Researcher: The target is a UPF0175 family protein from a Candidatus Woesearchaeota archaeon, possibly just one domain of it. The binder is a 94-residue minibinder.

Target: MIEKKRFLGARIEPKILGFVDSVAEERNIDRTGAIKILVCAGWRELQLEKAIGLYRDGRISIDKAAKMAGITVSEMMQKAAMFGIKSEETMEEYRRGIKALMK

Starting binder: QGKLSKKTAEKILDKLLDVVKELVKVLGKQSPEVKKKAEKIVDIIENSDESPYEKVEKIVELMFDIIADVEDEVNKDYLMNLFKYKIKQAIENQ

Predicted structure:
Amino acid sequence: MIEKKRFLGARIEPKILGFVDSVAEERNIDRTGAIKILVCAGWRELQLEKAIGLYRDGRISIDKAAKMAGITVSEMMQKAAMFGIKSEETMEEYRRGIKALMK
Amino acid sequence: QGKLSKKTAEKILDKLLDVVKELVKVLGKQSPEVKKKAEKIVDIIENSDESPYEKVEKIVELMFDIIADVEDEVNKDYLMNLFKYKIKQAIENQ
Repeated sequence: MIEKKRFLGARIEPKILGFVDSVAEERNIDRTGAIKILVCAGWRELQLEKAIGLYRDGRISIDKAAKMAGITVSEMMQKAAMFGIKSEETMEEYRRGIKALMK
Repeated sequence: QGKLSKKTAEKILDKLLDVVKELVKVLGKQSPEVKKKAEKIVDIIENSDESPYEKVEKIVELMFDIIADVEDEVNKDYLMNLFKYKIKQAIENQ
């Protein structure tokens, strides 16, 4: 079923509403369009934060983290590295494992 | 020893090309040496008449050498994890 658009009313501080209007002007869209962009951007940021946390905790794979955040696996790996998430396996341990697999 | 099939070794080579492209993207501007090693890896994959097993062994060592010398810890972690991921993809998709 396709859901109808719903009204969303909220009181917003004048400073933040001013920023909403600046986004609307910059992108040549109305206020509602600007709010949708900003809400979606916030939602994406929160999803990334959640995905990183779950990945850090070993609760989900890198593939699932990337899917949850709506980014590529490569992008998620870059984000994980930037957040200091390190593999428990050393590079030398992995190298030895690969060599054993080849022999 | 037959832990890897020839088909799996060939898949690993394909995935290692992806890693080489990213190595050059991340490191190549700062290091002519990395660019030269990346060109050697591509040459081995495309032009060597060695078996896929021999090719994988050589290329894996070259990639470890490149990644081990990376000074920036964020890039080092990223590239190492990408390398692991690409190998995993090739093995699991037999």

Where is the site?

Modeller: It spans the target's helices and loops from Y55 to K103, facing mainly binder helices 3 and 4. All structures and binding effects here are computed predictions and may be mistaken.

Researcher: The first step is E57P/E61D/Y85F. Binder E57 has no steady contact, E61 forms salt bridges with target R95 and K99, and Y85 lies against target I62, D63, V73 and M77, hydrogen-bonding to D63.

Modeller: This is predicted to impair binding severely, and no reliable pose emerges. Proline may disrupt helix 3, aspartate has less reach, and phenylalanine lacks the hydroxyl, but their effects can't be separated.

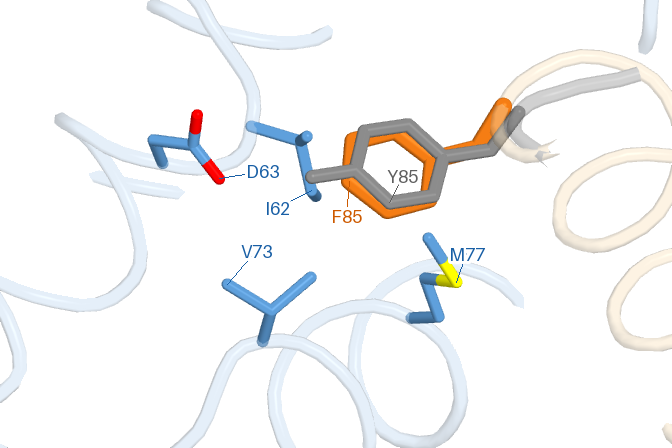
Y85F beside target I62, D63, V73 and M77, with the old side chain gray, the new one orange and target residues blue. Only one of the repeated predictions is pictured each time, with dashes for its possible hydrogen bonds; a bond that most other predictions lack is treated as absent in the text.

Researcher: What about F64Q/Y85K? Binder F64 rests on target M91, Y94 and R95, and Y85 on the patch around target D63.

Modeller: Affinity is expected to fall sharply, with the binder's placement uncertain. Two aromatic rings give way to flexible polar chains, which probably cover these largely nonpolar surfaces poorly.

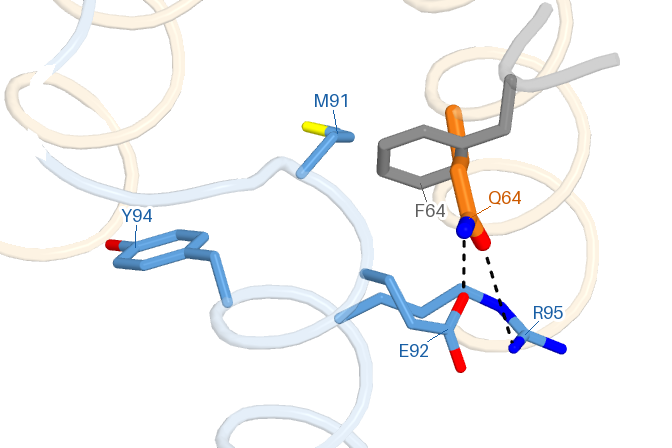
F64Q with target M91, E92, Y94 and R95.

Researcher: And F64D alone, replacing that ring on target M91, Y94 and R95?

Modeller: It is predicted to impair binding, leaving no dependable pose. Even with target R95 nearby, a small charged group seems a poor replacement for a hydrophobic ring.

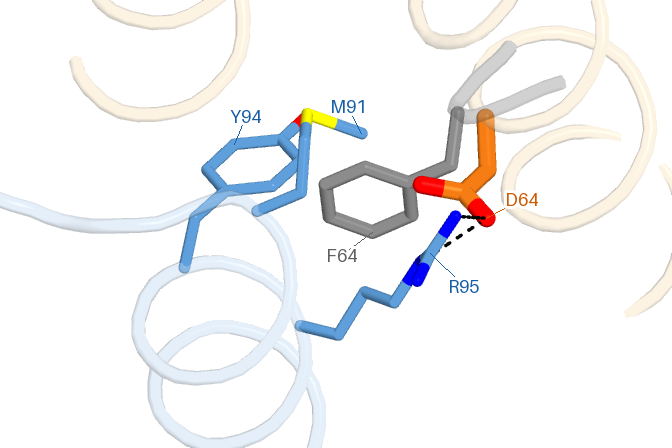
F64D with target M91, Y94 and R95.

Researcher: F64L/F83L/K84F changes that ring and two others of the binder's residues. F83 and K84 both touch target Y94, and K84 hydrogen-bonds to target S87 and the E89 backbone.

Modeller: The trio is expected to reduce affinity, and the pose is unresolved. Leucines offer less surface and phenylalanine can't make lysine's hydrogen bonds; either could matter.

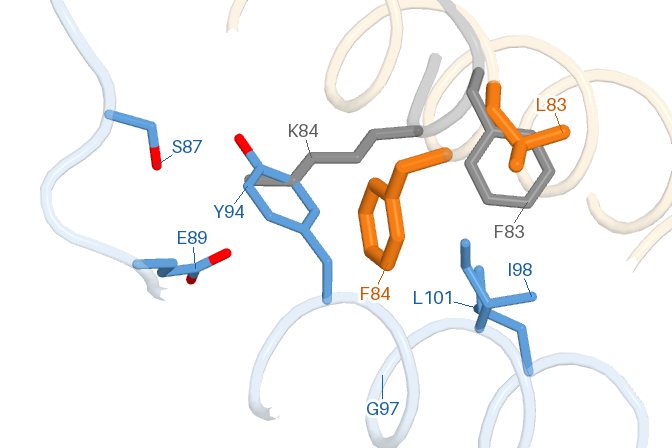
K84F and F83L with target S87, E89, Y94, G97, I98 and L101.

Researcher: How does F64W/V74K/K84V fare? Besides the F64 and K84 contacts, it involves binder V74, which sits against target A81 and M82.

Modeller: It is predicted to impair binding greatly, again without a trustworthy pose. Tryptophan may crowd its site, lysine brings charge to a nonpolar patch, and valine gives up hydrogen bonds. None is singled out.

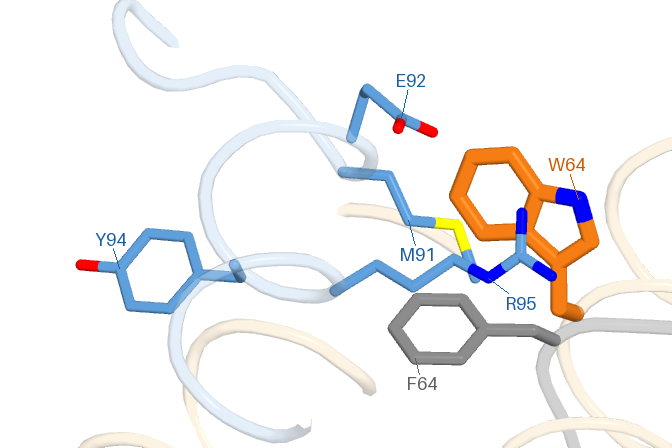
F64W with target M91, E92, Y94 and R95.

Researcher: E61R reverses the binder charge that pairs with target R95 and K99. What happens?

Modeller: A large drop in affinity is expected, and no convincing complex forms. This design probably depends on those salt bridges, and arginine would face like charges.

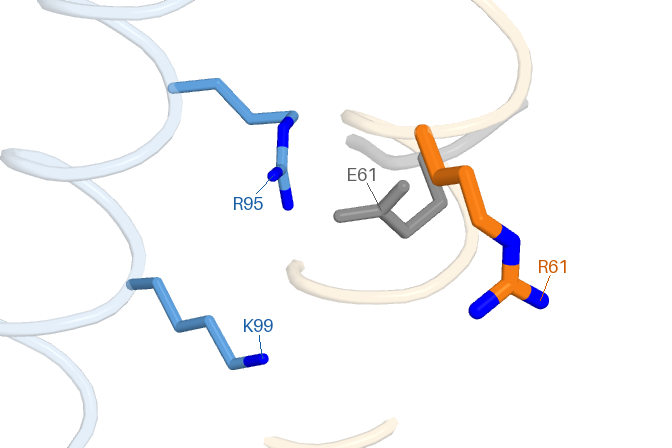
E61R with target R95 and K99.

Researcher: E61D/I87L keeps the charge facing target R95 and K99, and alters binder I87, which only grazes target Y94 and I98.

Modeller: The pair is predicted to impair binding, with no clear pose. Aspartate may be too short for the salt bridges, though leucine could contribute.

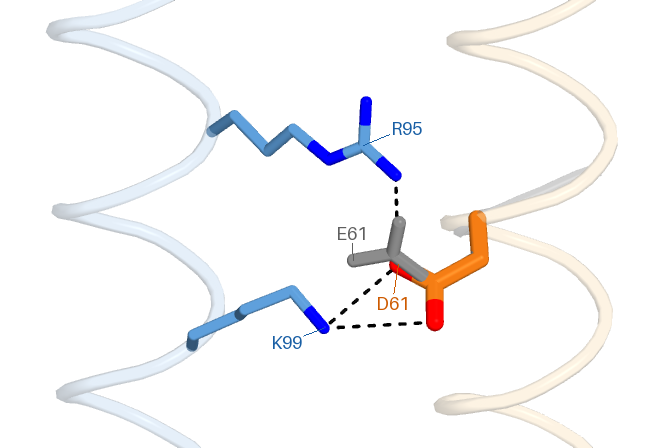
E61D with target R95 and K99.

Researcher: Next is E73V/M80Q/L82F. Binder E73 has no lasting contact, M80 lies on target M91 and Y94, and L82 on target M77.

Modeller: These are expected to reduce affinity. Binder V73 brushes target K86, F82 meets target S74 and M77, and Q80 keeps only target M91. Binder F83 gains that methionine, but I67 loses it and F64 loses target Y94. Looser packing there may outweigh the gains. The starting binder remains the best design so far.

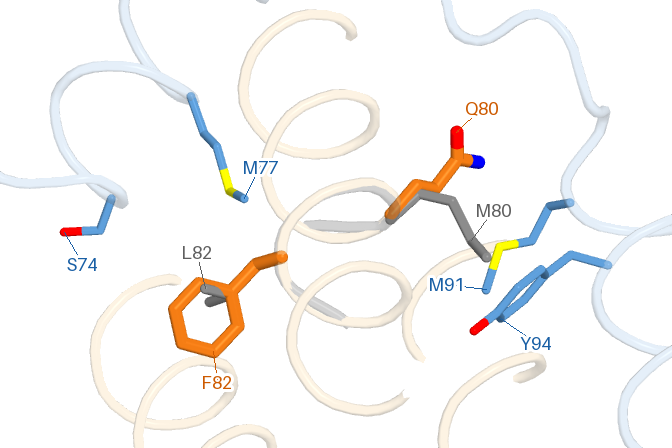
L82F and M80Q with target S74, M77, M91 and Y94.

Researcher: And V60F/D77E? Binder V60 touches target I98, while D77 forms a salt bridge with target K86.

Modeller: Together they are predicted to improve binding, and both carry forward. Binder F60 spans target I98 and M102, while E77 lies against target A81 and K86 and hydrogen-bonds to the S87 backbone. Binder Y53 gains a hydrogen bond to the target's M102 backbone, though E61 loses target K99. Longer reach at either position may explain the gain.

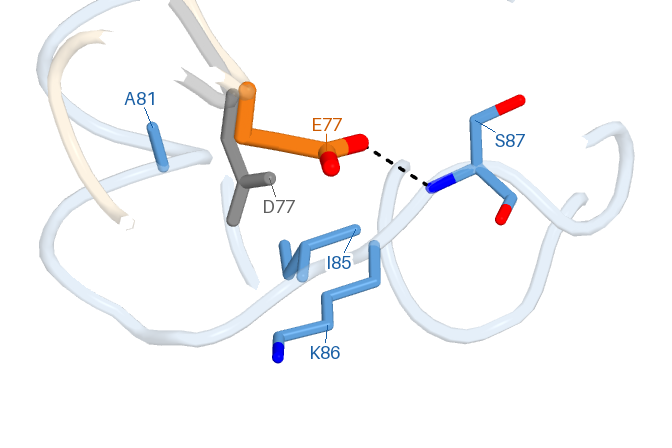
D77E with target A81, I85, K86 and S87.

Researcher: What does I12L do, at a helix 1 position with no steady target contact?

Modeller: Predicted binding is essentially unchanged, so it isn't kept. Leucine also stays off the target. Binder I87 settles against target Y94 and I98, without evident benefit.

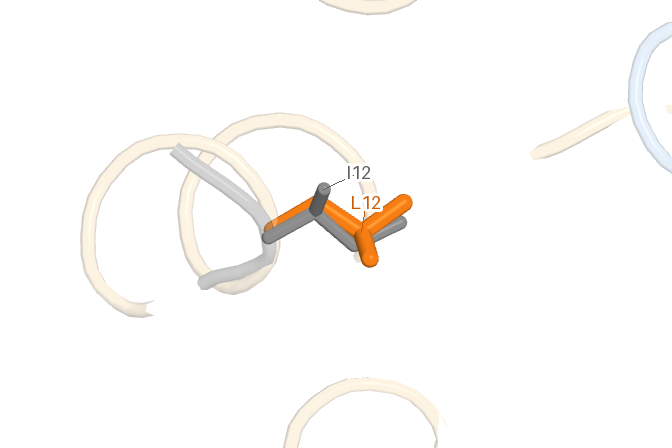
I12L, with no target residue close enough to draw.

Researcher: Consider M80F. In the best design so far, binder M80 rests on target M91.

Modeller: It is expected to enhance affinity and is retained. The ring contacts target S87, T90, M91 and Y94, although binder K84 loses its bond to the target's E89 backbone. A broad hydrophobic side chain seems to fill this spot better, consistent with glutamine's sparser contact.

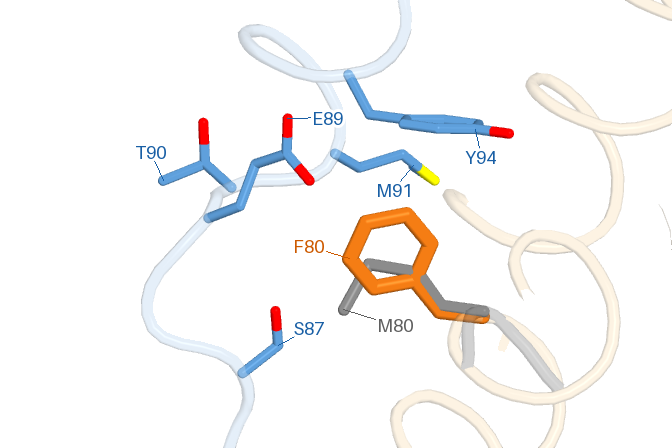
M80F with target S87, E89, T90, M91 and Y94.

Researcher: Then Y78Q/F83Y/Y85K? Binder Y78 lies along target S74, M77 and Q78, hydrogen-bonding to S74 and Q78. F83 touches target Y94, and Y85 covers the patch around target D63.

Modeller: This is predicted to impair binding heavily, and the pose is uncertain. Losing both tyrosines probably uncovers target M77. Every tested replacement of binder Y85 accompanies a large predicted loss, but never as a lone substitution.

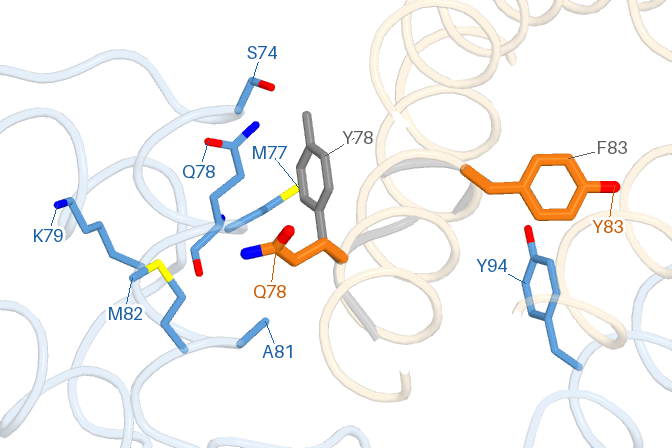
Y78Q and F83Y laid onto the earlier design's pose, with target S74, M77, Q78, K79, A81, M82 and Y94.

Researcher: G2A/K3R is in the binder's opening loop. G2 makes a backbone-to-backbone hydrogen bond with target K103, and K3 leans on target L101.

Modeller: Expected affinity stays about level, and neither is adopted. Binder A2 skims target A100, L101 and K103, and R3 skims L101. These peripheral contacts seem to matter little.

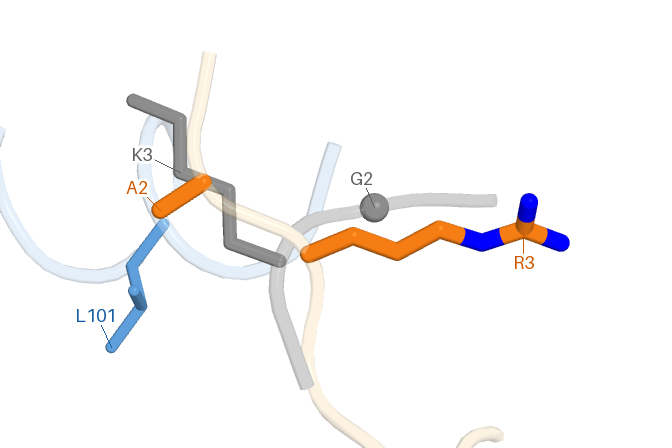
G2A and K3R near target L101, with the old binder laid onto the new pose.

Researcher: And K3E, reversing the charge of the binder lysine on target L101?

Modeller: No real change in binding is predicted, so lysine stays. Glutamate makes no steady contact, suggesting this side chain is dispensable.

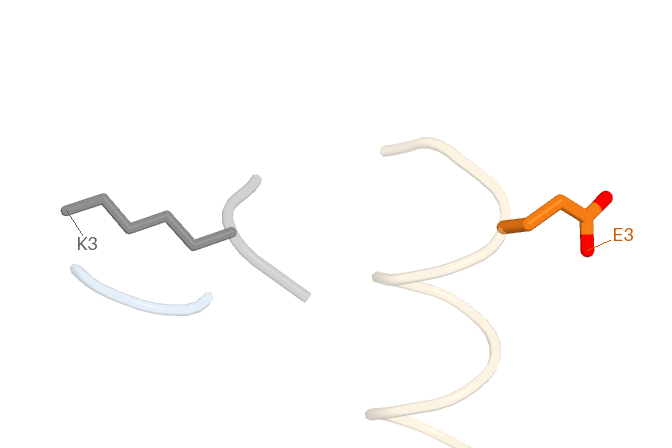
K3E, with the old binder laid onto the new pose and no target residue close enough to draw.

Researcher: What about K25R/N81M/I87T? Binder K25 has no stable contact, N81 lightly touches target M77 and S87, and I87 grazes target Y94 and I98.

Modeller: The set is predicted to improve binding and becomes the best design so far. Binder M81 nestles against target Y55 and M77, T87 hydrogen-bonds to target Y94, and R25 just reaches target Q78. Binder D65 gains a salt bridge with target R95, E77 a hydrogen bond to target S87, and K84 its old bond to the target's E89 backbone. Added packing and polar contacts plausibly help, but the credit is shared.

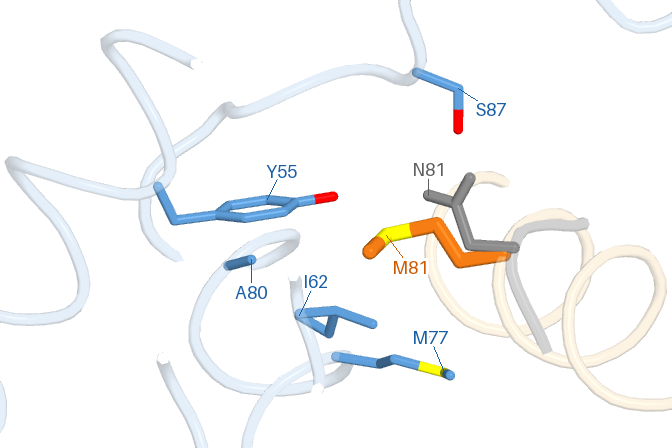
N81M with target Y55, I62, M77, A80 and S87.

Researcher: Take V74T/E77K. Binder V74 sits on target A81 and M82; E77 touches target A81 and K86 and hydrogen-bonds to S87.

Modeller: Affinity is expected to decline, so both are dropped. Threonine keeps valine's contacts, but binder K77 holds only target A81, and F80 loses target S87. Lost hydrogen bonds and repulsion from target K86 are likely causes, though threonine's polarity may contribute.

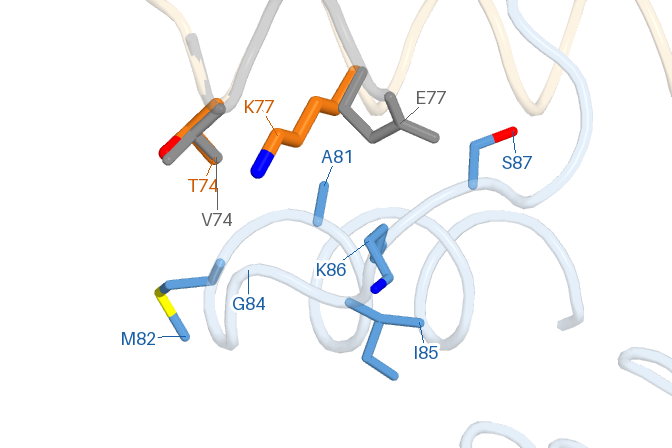
E77K and V74T with target A81, M82, G84, I85, K86 and S87.

Researcher: What does E61R do in this background, where binder E61 pairs only with target R95?

Modeller: Binding is predicted to stay much the same, and glutamate is kept. Arginine finds no steady partner, and binder D65 also loses target R95. The same substitution caused a large predicted loss earlier, so the contacts added since may make these salt bridges less necessary.

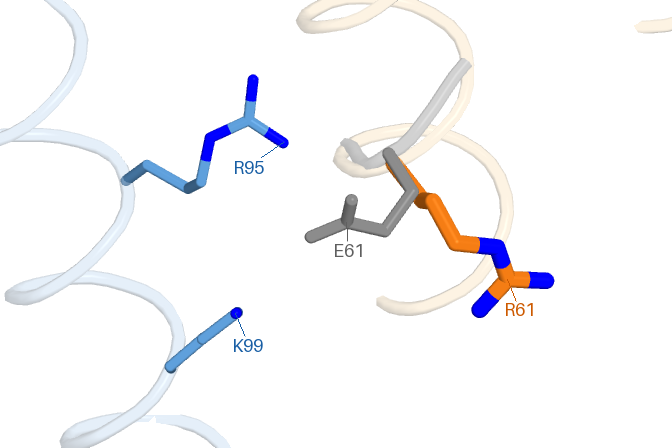
E61R with target R95 and K99.

Researcher: Which design is best overall?

Modeller: The one carrying K25R/V60F/D77E/M80F/N81M/I87T. It is predicted to improve binding greatly over the start, with a confidently modelled interface.

Final binder: QGKLSKKTAEKILDKLLDVVKELVRVLGKQSPEVKKKAEKIVDIIENSDESPYEKVEKIFELMFDIIADVEDEVNKEYLFMLFKYKTKQAIENQ

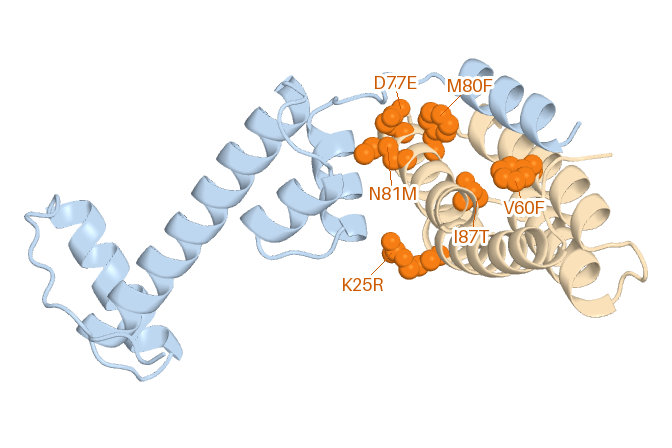
The final complex, target pale blue and binder pale orange, with side chains that differ from the start as orange spheres.

Researcher: So what does this target want from a binder?

Modeller: The predictions favor broad hydrophobic coverage: binder F64 and F80 on target M91 and Y94, F60 on target I98, and Y78, M81 and Y85 around target M77. Polar contacts frame this, with binder E77 and K84 at the target's K86 to E89 loop, T87 at target Y94, and Y85 at target D63. Only binder positions 64 and 80 among these are tested singly.

They disfavor aspartate at binder position 64, and combinations that strip the aromatic rings or put lysine at 74 or 77. An acid at binder position 61 seems to matter most while the remaining interface is less developed, and the changes at 2, 3 and 12 make little predicted difference.